Target, a DNA-directed RNA polymerases II and V subunit 8A-like protein from Cucurbita: MVELLFDDIFKIERLNPDGKKFDKVTRIEAKSEKFDMFMHLDINTEIYNLKEGEKFSMALAPTLNLDGTPDTGYFLQGNRKSLADRYEYVMHGKLFRISESSGHGGKAEIDASFGGLLMMLKGDPSHCSKFELDQRLFLLIRKV

Starting nanobody, numbered sequentially rather than by an antibody scheme: EVQLVESGGGLVQAGGSLRLSCVASGIDVSKSFLAWYRQPPGNERDWVATIYESFIDYADSVKGRFTVSRDNAKNTLYLQMNSLEPEDTATYYCWDGFKWIWGQGTLVTVSS

Here is the predicted structure of the unmutated complex.
């Protein structure tokens, strides 16, 4: 079974908090239940509708292969069951920034890009230890 | 007051090359999350390339043909487009992902 980089349930607090809109992209603000993480996430809402107050499960994974092997290999990937089959919305991208604030109550911030769509995930550093700079990752969402 | 202004678009024959520029004001290009998008006629905007510090990523459709770069002294983002195809015809936009600001776009037409 693939080891996830992150897995939690988020509640959408606001949509497009800056008041700006782009035709098919919505920036959401959300807060997670288990790890109390704050997130900004850009979503293609033309194909996946999210509304203020809704909850969704989000996973971050290094591979879609359920056995945890890299996405490349000898097997026919198009015919295999994948982690994506358990979710409704999937994006592939790269982690481009890991930062920690120093001082009291220090927070970790993880930033990833999914084809130009941004994720910023912020919270307690103890929940962010599995991330590596420049790693490829998948973001997977389903409504709960 | 953040502004992004694209230029360098025009008509070019298939197989040709073109370099787009995006001049920024009100932000520091060296510390910004910047991307190129394109909107083909009658279609949706598609992501092309992203640059943030040393991080660079490309859409599969342009890998090996397009190169994103920047000149921090001129506060300018570039897109070098080589081996252009008619399918590359689009209005090209510069985008700041941290500020969520778009430029006005520059039209690229690739003729066969």
């Amino acid at each position: 079974m693939v080891e996830l980089l992150f897995d939690d349930i988020f509640k959408i607090e606001r949509l497009n908090p800056d008041g700006k809109k782009f035709d098919k992209v919505t920036r959401i603000e959300a807060k997670s239940e288990k790890f109390d993480m704050f997130m900004h996430l850009d979503i293609n809402t033309e194909i996946y509708n999210l509304k203020e107050g809704e909850k969704f499960s989000m996973a971050l994974a290094p591979t879609l292969n359920l056995d945890g092997t890299p996405d490349t290999g000898y097997f026919l990937q198009g015919n295999r069951k994948s982690l994506a089959d358990r979710y409704e919305y999937v994006m592939h991208g790269k982690l481009f920034r890991i930062s920690e604030s120093s001082g009291h109550g220090g927070k970790a911030e993880i930033d990833a890009s999914f084809g130009g769509l941004l994720m910023m995930l912020k919270g307690d550093p103890s929940h962010c230890s599995k991330f590596e700079l420049d790693q490829r990752l998948f973001l997977l969402i389903r409504k709960v | 007051e953040v502004q992004l202004v694209e230029s360098g678009g025009g008509l070019v024959q298939a197989g040709g090359s073109l370099r787009l520029s995006c001049v920024a004001s009100g932000i520091d290009v060296s510390k910004s999350f910047l991307a190129w998008y394109r909107q083909p006629p009658g279609n949706e905007r598609d992501w092309v390339a992203t640059i943030y510090e040393s991080f660079i990523d490309y859409a599969d459709s342009v890998k090996g043909r397009f190169t994103v770069s920047r000149d921090n002294a001129k506060n300018t983002l570039y897109l070098q487009m080589n081996s252009l195809e008619p399918e590359d015809t689009a209005t090209y936009y510069c985008w700041d992902g941290f500020k969520w600001i778009w430029g006005q776009g520059t039209l690229v037409t690739v003729s066969s």

The site spans target strands carrying V25 to R27, K94 to R97, S113 and L118, plus loops around K20 to K24 and G115 to G116. The nanobody meets it with all three CDRs and some framework. Every structure and binding change here is a model's prediction, not a lab measurement.

## Variant 1: F98->M

The predicted verdict on F98->M is unchanged binding. In CDR3, F98 packs against target F96 and L118, while methionine only grazes target R27 and L118. New hydrogen bonds from binder Y37 and T50 to the target backbone may compensate. F98 stays.

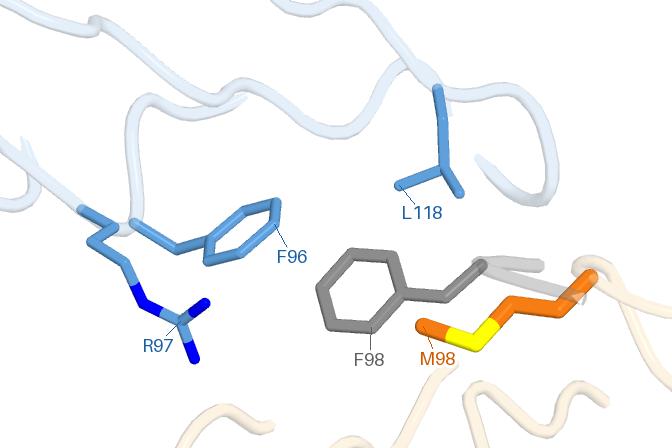
F98->M near target F96, R97 and L118, with the old side chain gray, the new one orange and target residues blue. In every panel, a dashed line is a polar contact in that particular model; the text follows the consensus of the predictions, so the two can differ.

## Variant 2: Y52->I

The computed effect of Y52->I is neutral. This CDR2 tyrosine lies against target F96 and R97 and hydrogen-bonds to the arginine. Isoleucine keeps only the F96 contact, but binder E53 gains a salt bridge to target R97, possibly covering the loss. Y52 stays.

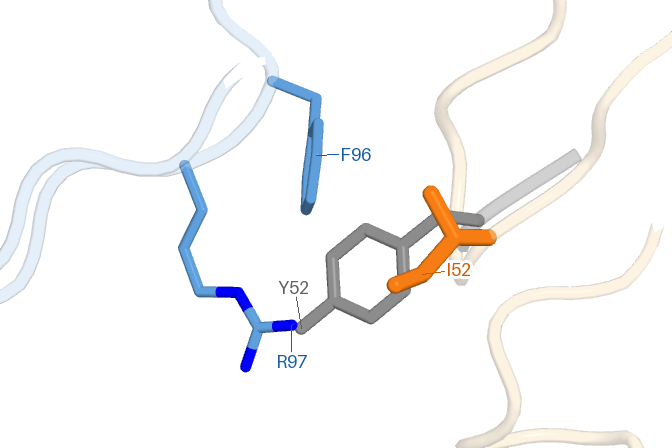
Y52->I beside target F96 and R97.

## Variant 3: F55->R

The F55->R variant is predicted to bind as well as the working design. In CDR2, F55 rests on target K94, F96 and S113. Arginine keeps F96 and forms a salt bridge with target D134, apparently an even trade of packing for charge pairing. It is not adopted.

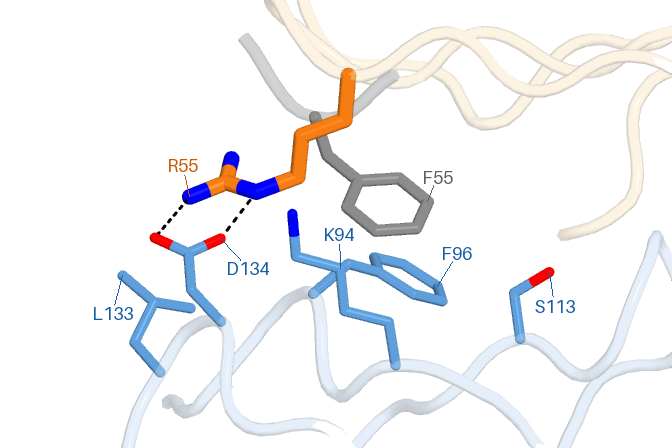
F55->R among target K94, F96, S113 and D134.

## Variant 4: F55->W

From what the model says, F55->W likely enhances binding. Tryptophan retains the packing on target K94, F96 and S113 and adds a hydrogen bond to target D134. An indole offers both a broad face and an NH donor, which seems to outweigh a lost salt bridge between binder D57 and target R136. W55 joins the working design.

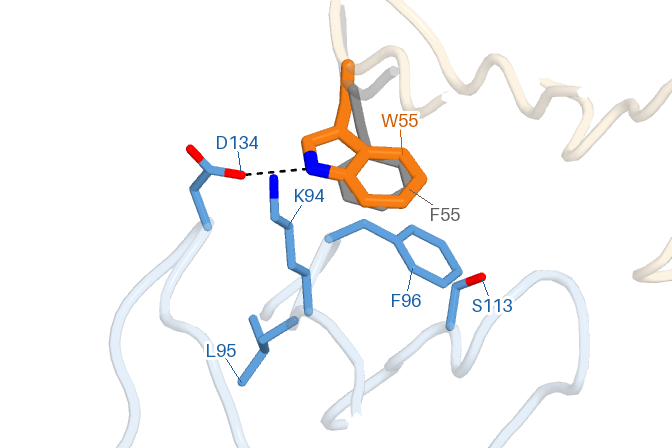
F55->W among target K94, F96, S113 and D134.

## Variant 5: F98->K

F98->K loosens the predicted hold on the target. Lysine makes a backbone hydrogen bond to target R27 but gives up the packing on target F96 and L118, and binder Y52 loses its hydrogen bond to target R97. A charged side chain probably suits this greasy patch poorly.

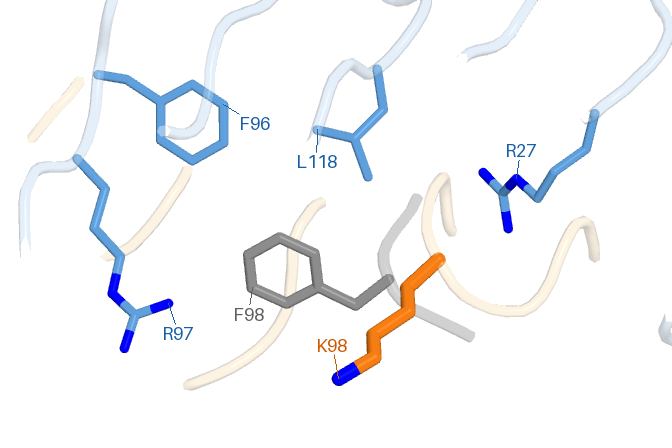
F98->K near target R27, F96, R97 and L118.

## Variant 6: F98->A

The model's verdict on F98->A is reduced binding. Alanine merely brushes target R27 and L118, losing the ring's contact with target F96. Since methionine is tolerated, the position seems to need nonpolar bulk, though not necessarily a ring.

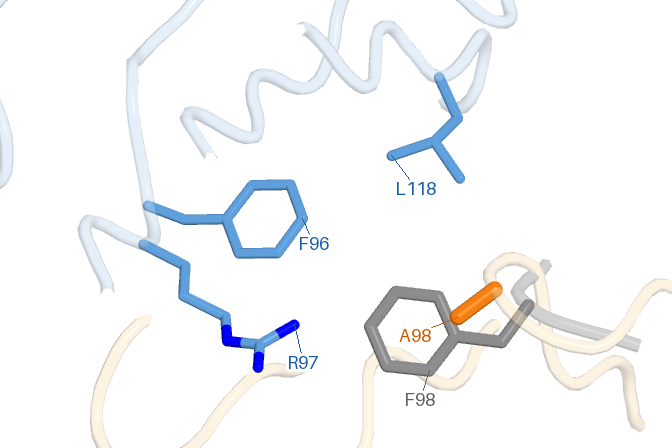
F98->A near target F96, R97 and L118.

## Variant 7: Y52->I

Judged against the working design, now carrying W55, the predicted effect of Y52->I is a reduction. Isoleucine again keeps target F96 and loses target R97, but this time binder E53 gains no salt bridge. That may be why the same substitution fares differently here.

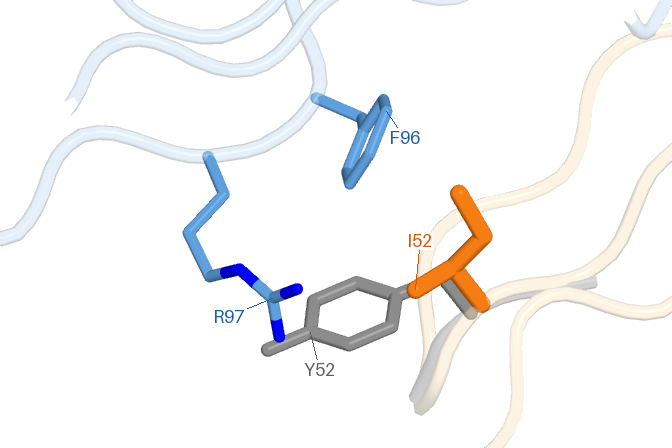
Y52->I next to target F96 and R97.

## Variant 8: W95->H

The W95->H variant is a better predicted binder than the working design. In CDR3, W95 touches target F22 and G116, whereas histidine touches only F22. The smaller ring may fit more comfortably, but the contacts don't explain the gain. H95 is carried forward.

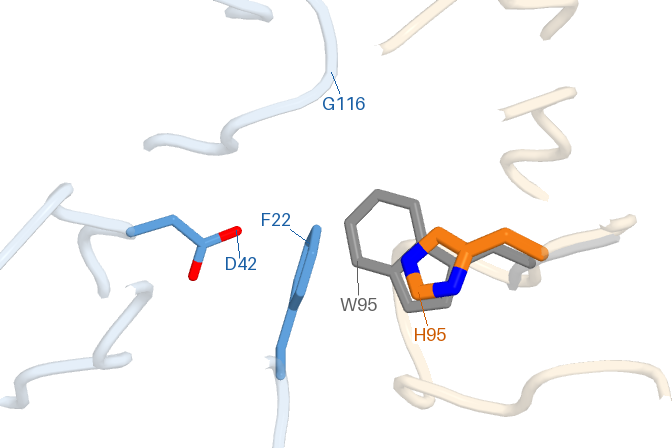
W95->H near target F22, D42 and G116.

## Variant 9: F98->K

With H95 in place, the model says F98->K likely diminishes binding sharply. Lysine preserves the backbone bond to target R27 and the contact with target L118, but loses target F96 and puts positive charge near target R97. Binder Y52 again loses its hydrogen bond. Repulsion probably compounds the lost packing.

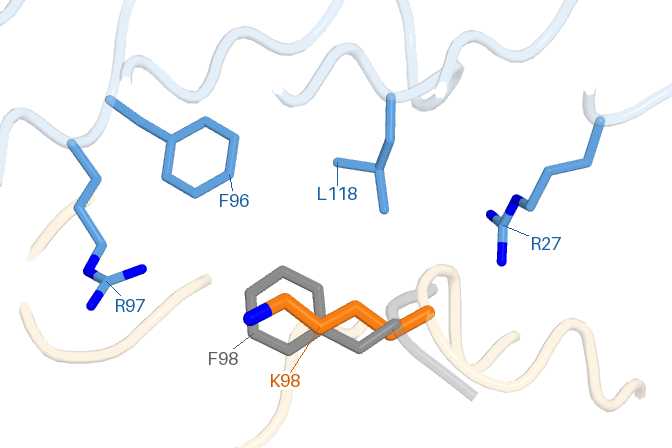
F98->K among target R27, F96, R97 and L118.

## Variant 10: W100->Y

W100->Y leaves the modelled grip looser. This CDR3 tryptophan spreads across target K20 to F22, V25 to R27, and D42. Tyrosine reaches only F22, V25 and R27, though the smaller footprint alone may not account for the drop. W100 stays.

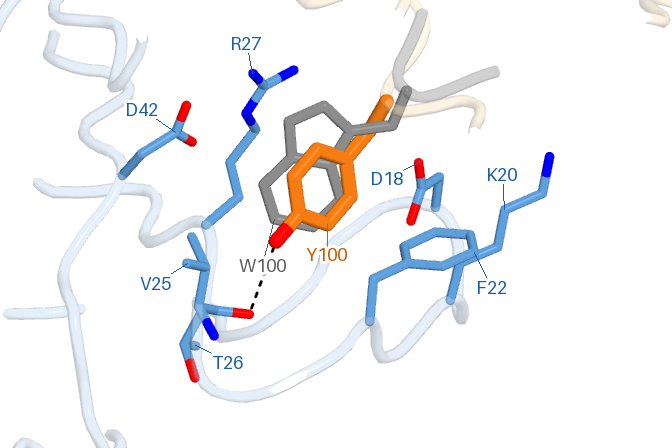
W100->Y near target K20, F22, V25, T26, R27 and D42.

## Variant 11: T50->A

The computed verdict on T50->A is improved binding. In CDR2, T50 just skims target G116, and alanine makes no lasting target contact. Trimming it might relieve crowding or spare a hydroxyl from burial, but no new contact accounts for the result. A50 joins the working design.

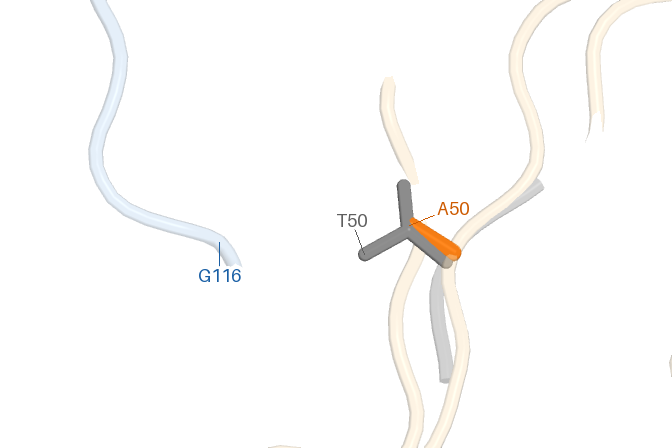
T50->A beside target G116.

## Variant 12: G97->R

The predicted effect of G97->R is a large reduction. In CDR3, G97 hydrogen-bonds through its backbone to target R27. Arginine loses that bond and instead engages target S113, G116 and L118. Binder H95 also leaves target F22, and binder R45 loses its salt bridge to target D23, suggesting that the added bulk shifts the interface.

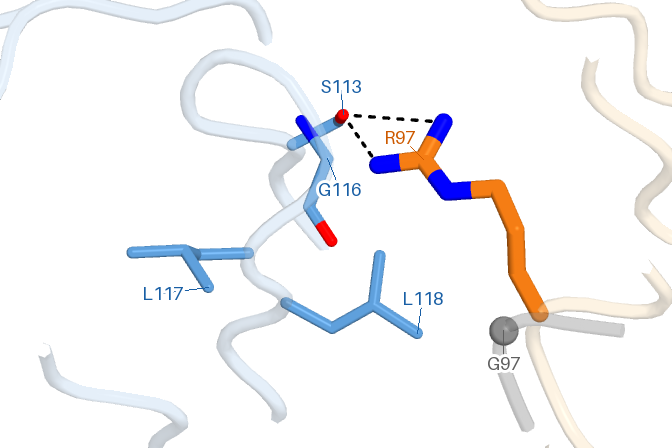
G97->R near target S113, G116 and L118.

## Variant 13: Y52->R

The Y52->R variant is predicted to bind far worse than the working design. It still touches target F96, but trades the packing and hydrogen bond with target R97 for a like charge beside it. Repulsion plausibly adds to the loss already seen with isoleucine.

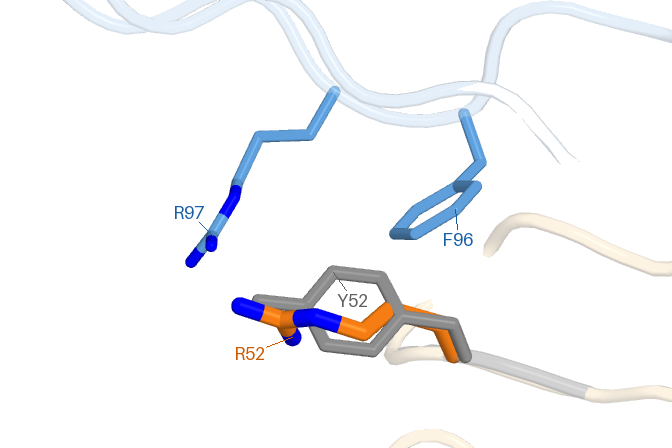
Y52->R beside target F96 and R97.

## Variant 14: W100->S

According to the model, W100->S likely has no effect on binding. Of the tryptophan's broad footprint, serine retains only target K21, while binder D57 switches its salt bridge from target K94 to R136. The contacts don't explain why serine is tolerated and tyrosine is not, so size alone cannot be the rule. W100 stays.

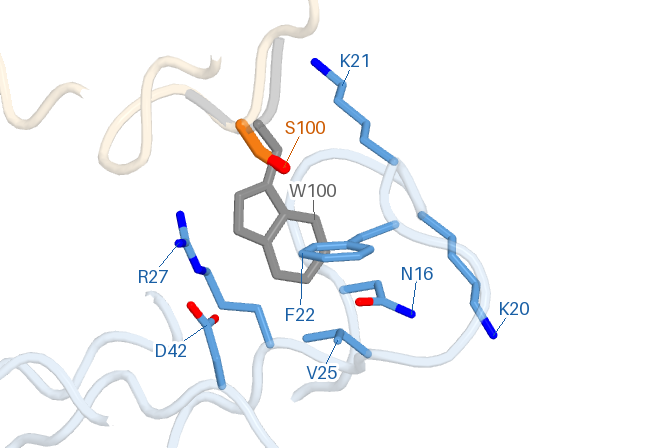
W100->S near target K20, K21, F22, V25, R27 and D42.

## Variant 15: W55->K

W55->K makes the predicted hold much looser. Lysine touches target F96 and replaces the hydrogen bond to target D134 with a salt bridge, but no longer packs on target K94. Binder D57 loses its salt bridge to K94 too. As with arginine, charge pairing seems unable to match tryptophan's combination of packing and hydrogen bonding.

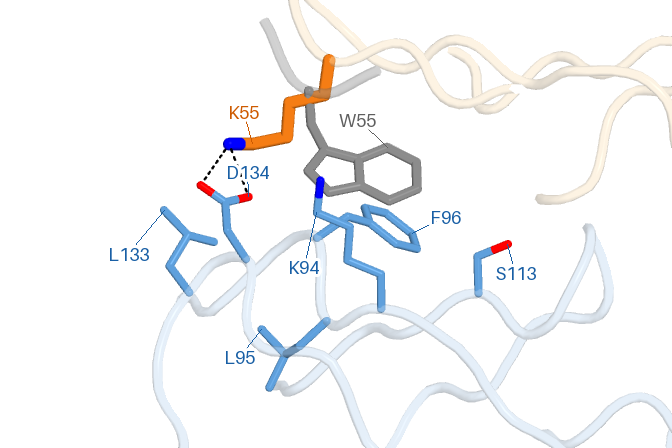
W55->K among target K94, F96, S113 and D134.

## Variant 16: K99->L

The predicted verdict on K99->L is unchanged binding. Both side chains have only a glancing contact with target K20, so this CDR3 position probably contributes little. K99 stays.

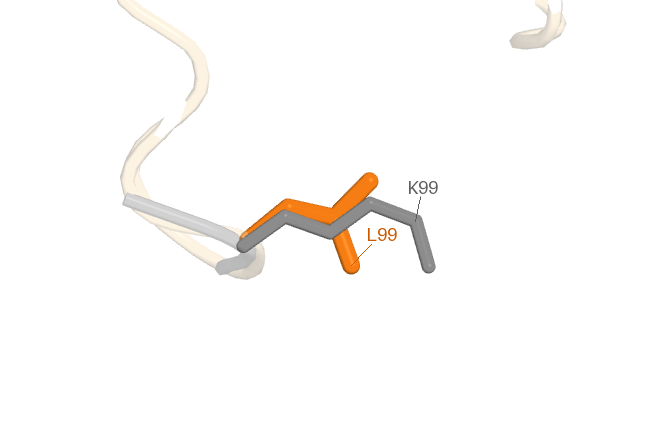
K99->L, with no target residue close enough to be drawn.

## Variant 17: G97->H

The computed effect of G97->H is a large reduction. The model cannot place this variant reliably, so there are no trustworthy contacts to set against glycine's backbone bond to target R27. Taken with arginine, it suggests little room for a bulky side chain.

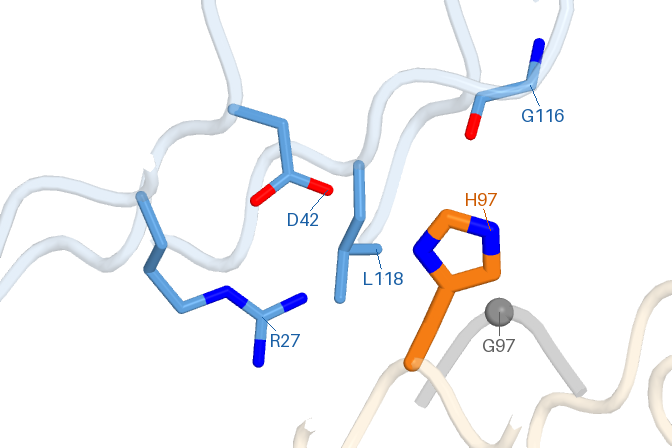
G97->H near target R27, D42, G116 and L118.

## What the target wants

The best design carries T50->A, F55->W and W95->H. It is predicted to bind far better than the start, with a confidently modelled interface.

Final sequence: EVQLVESGGGLVQAGGSLRLSCVASGIDVSKSFLAWYRQPPGNERDWVAAIYESWIDYADSVKGRFTVSRDNAKNTLYLQMNSLEPEDTATYYCHDGFKWIWGQGTLVTVSS

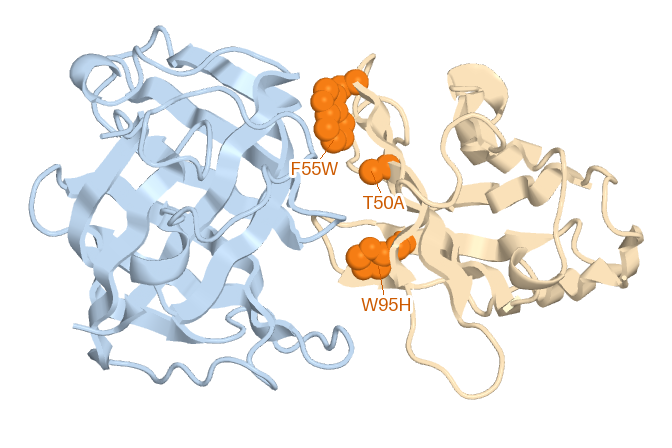
The final complex, with the target pale blue, the binder pale orange and side chains that differ from the start as orange spheres.

The predictions favor surrounding target F96 with large, uncharged side chains. On the binder, that means tryptophan at 55, also bonding to target D134; tyrosine at 52, bonding to target R97; and phenylalanine or methionine at 98, near target L118. Binder F33 shares this patch but is untested.

They also favor glycine at binder position 97, with its backbone bonded to target R27, histidine at 95 against target F22, and alanine at 50, although the last two gains lack a clear explanation. Binder W100 covers a wide surface, yet serine does as well and tyrosine worse. Position 99 accepts lysine or leucine.

The substitutions to avoid, by these predictions, are positive charges at binder positions 52 and 98 near target R97, lysine at 55, smaller nonpolar replacements such as I52 or A98, and bulk at binder position 97.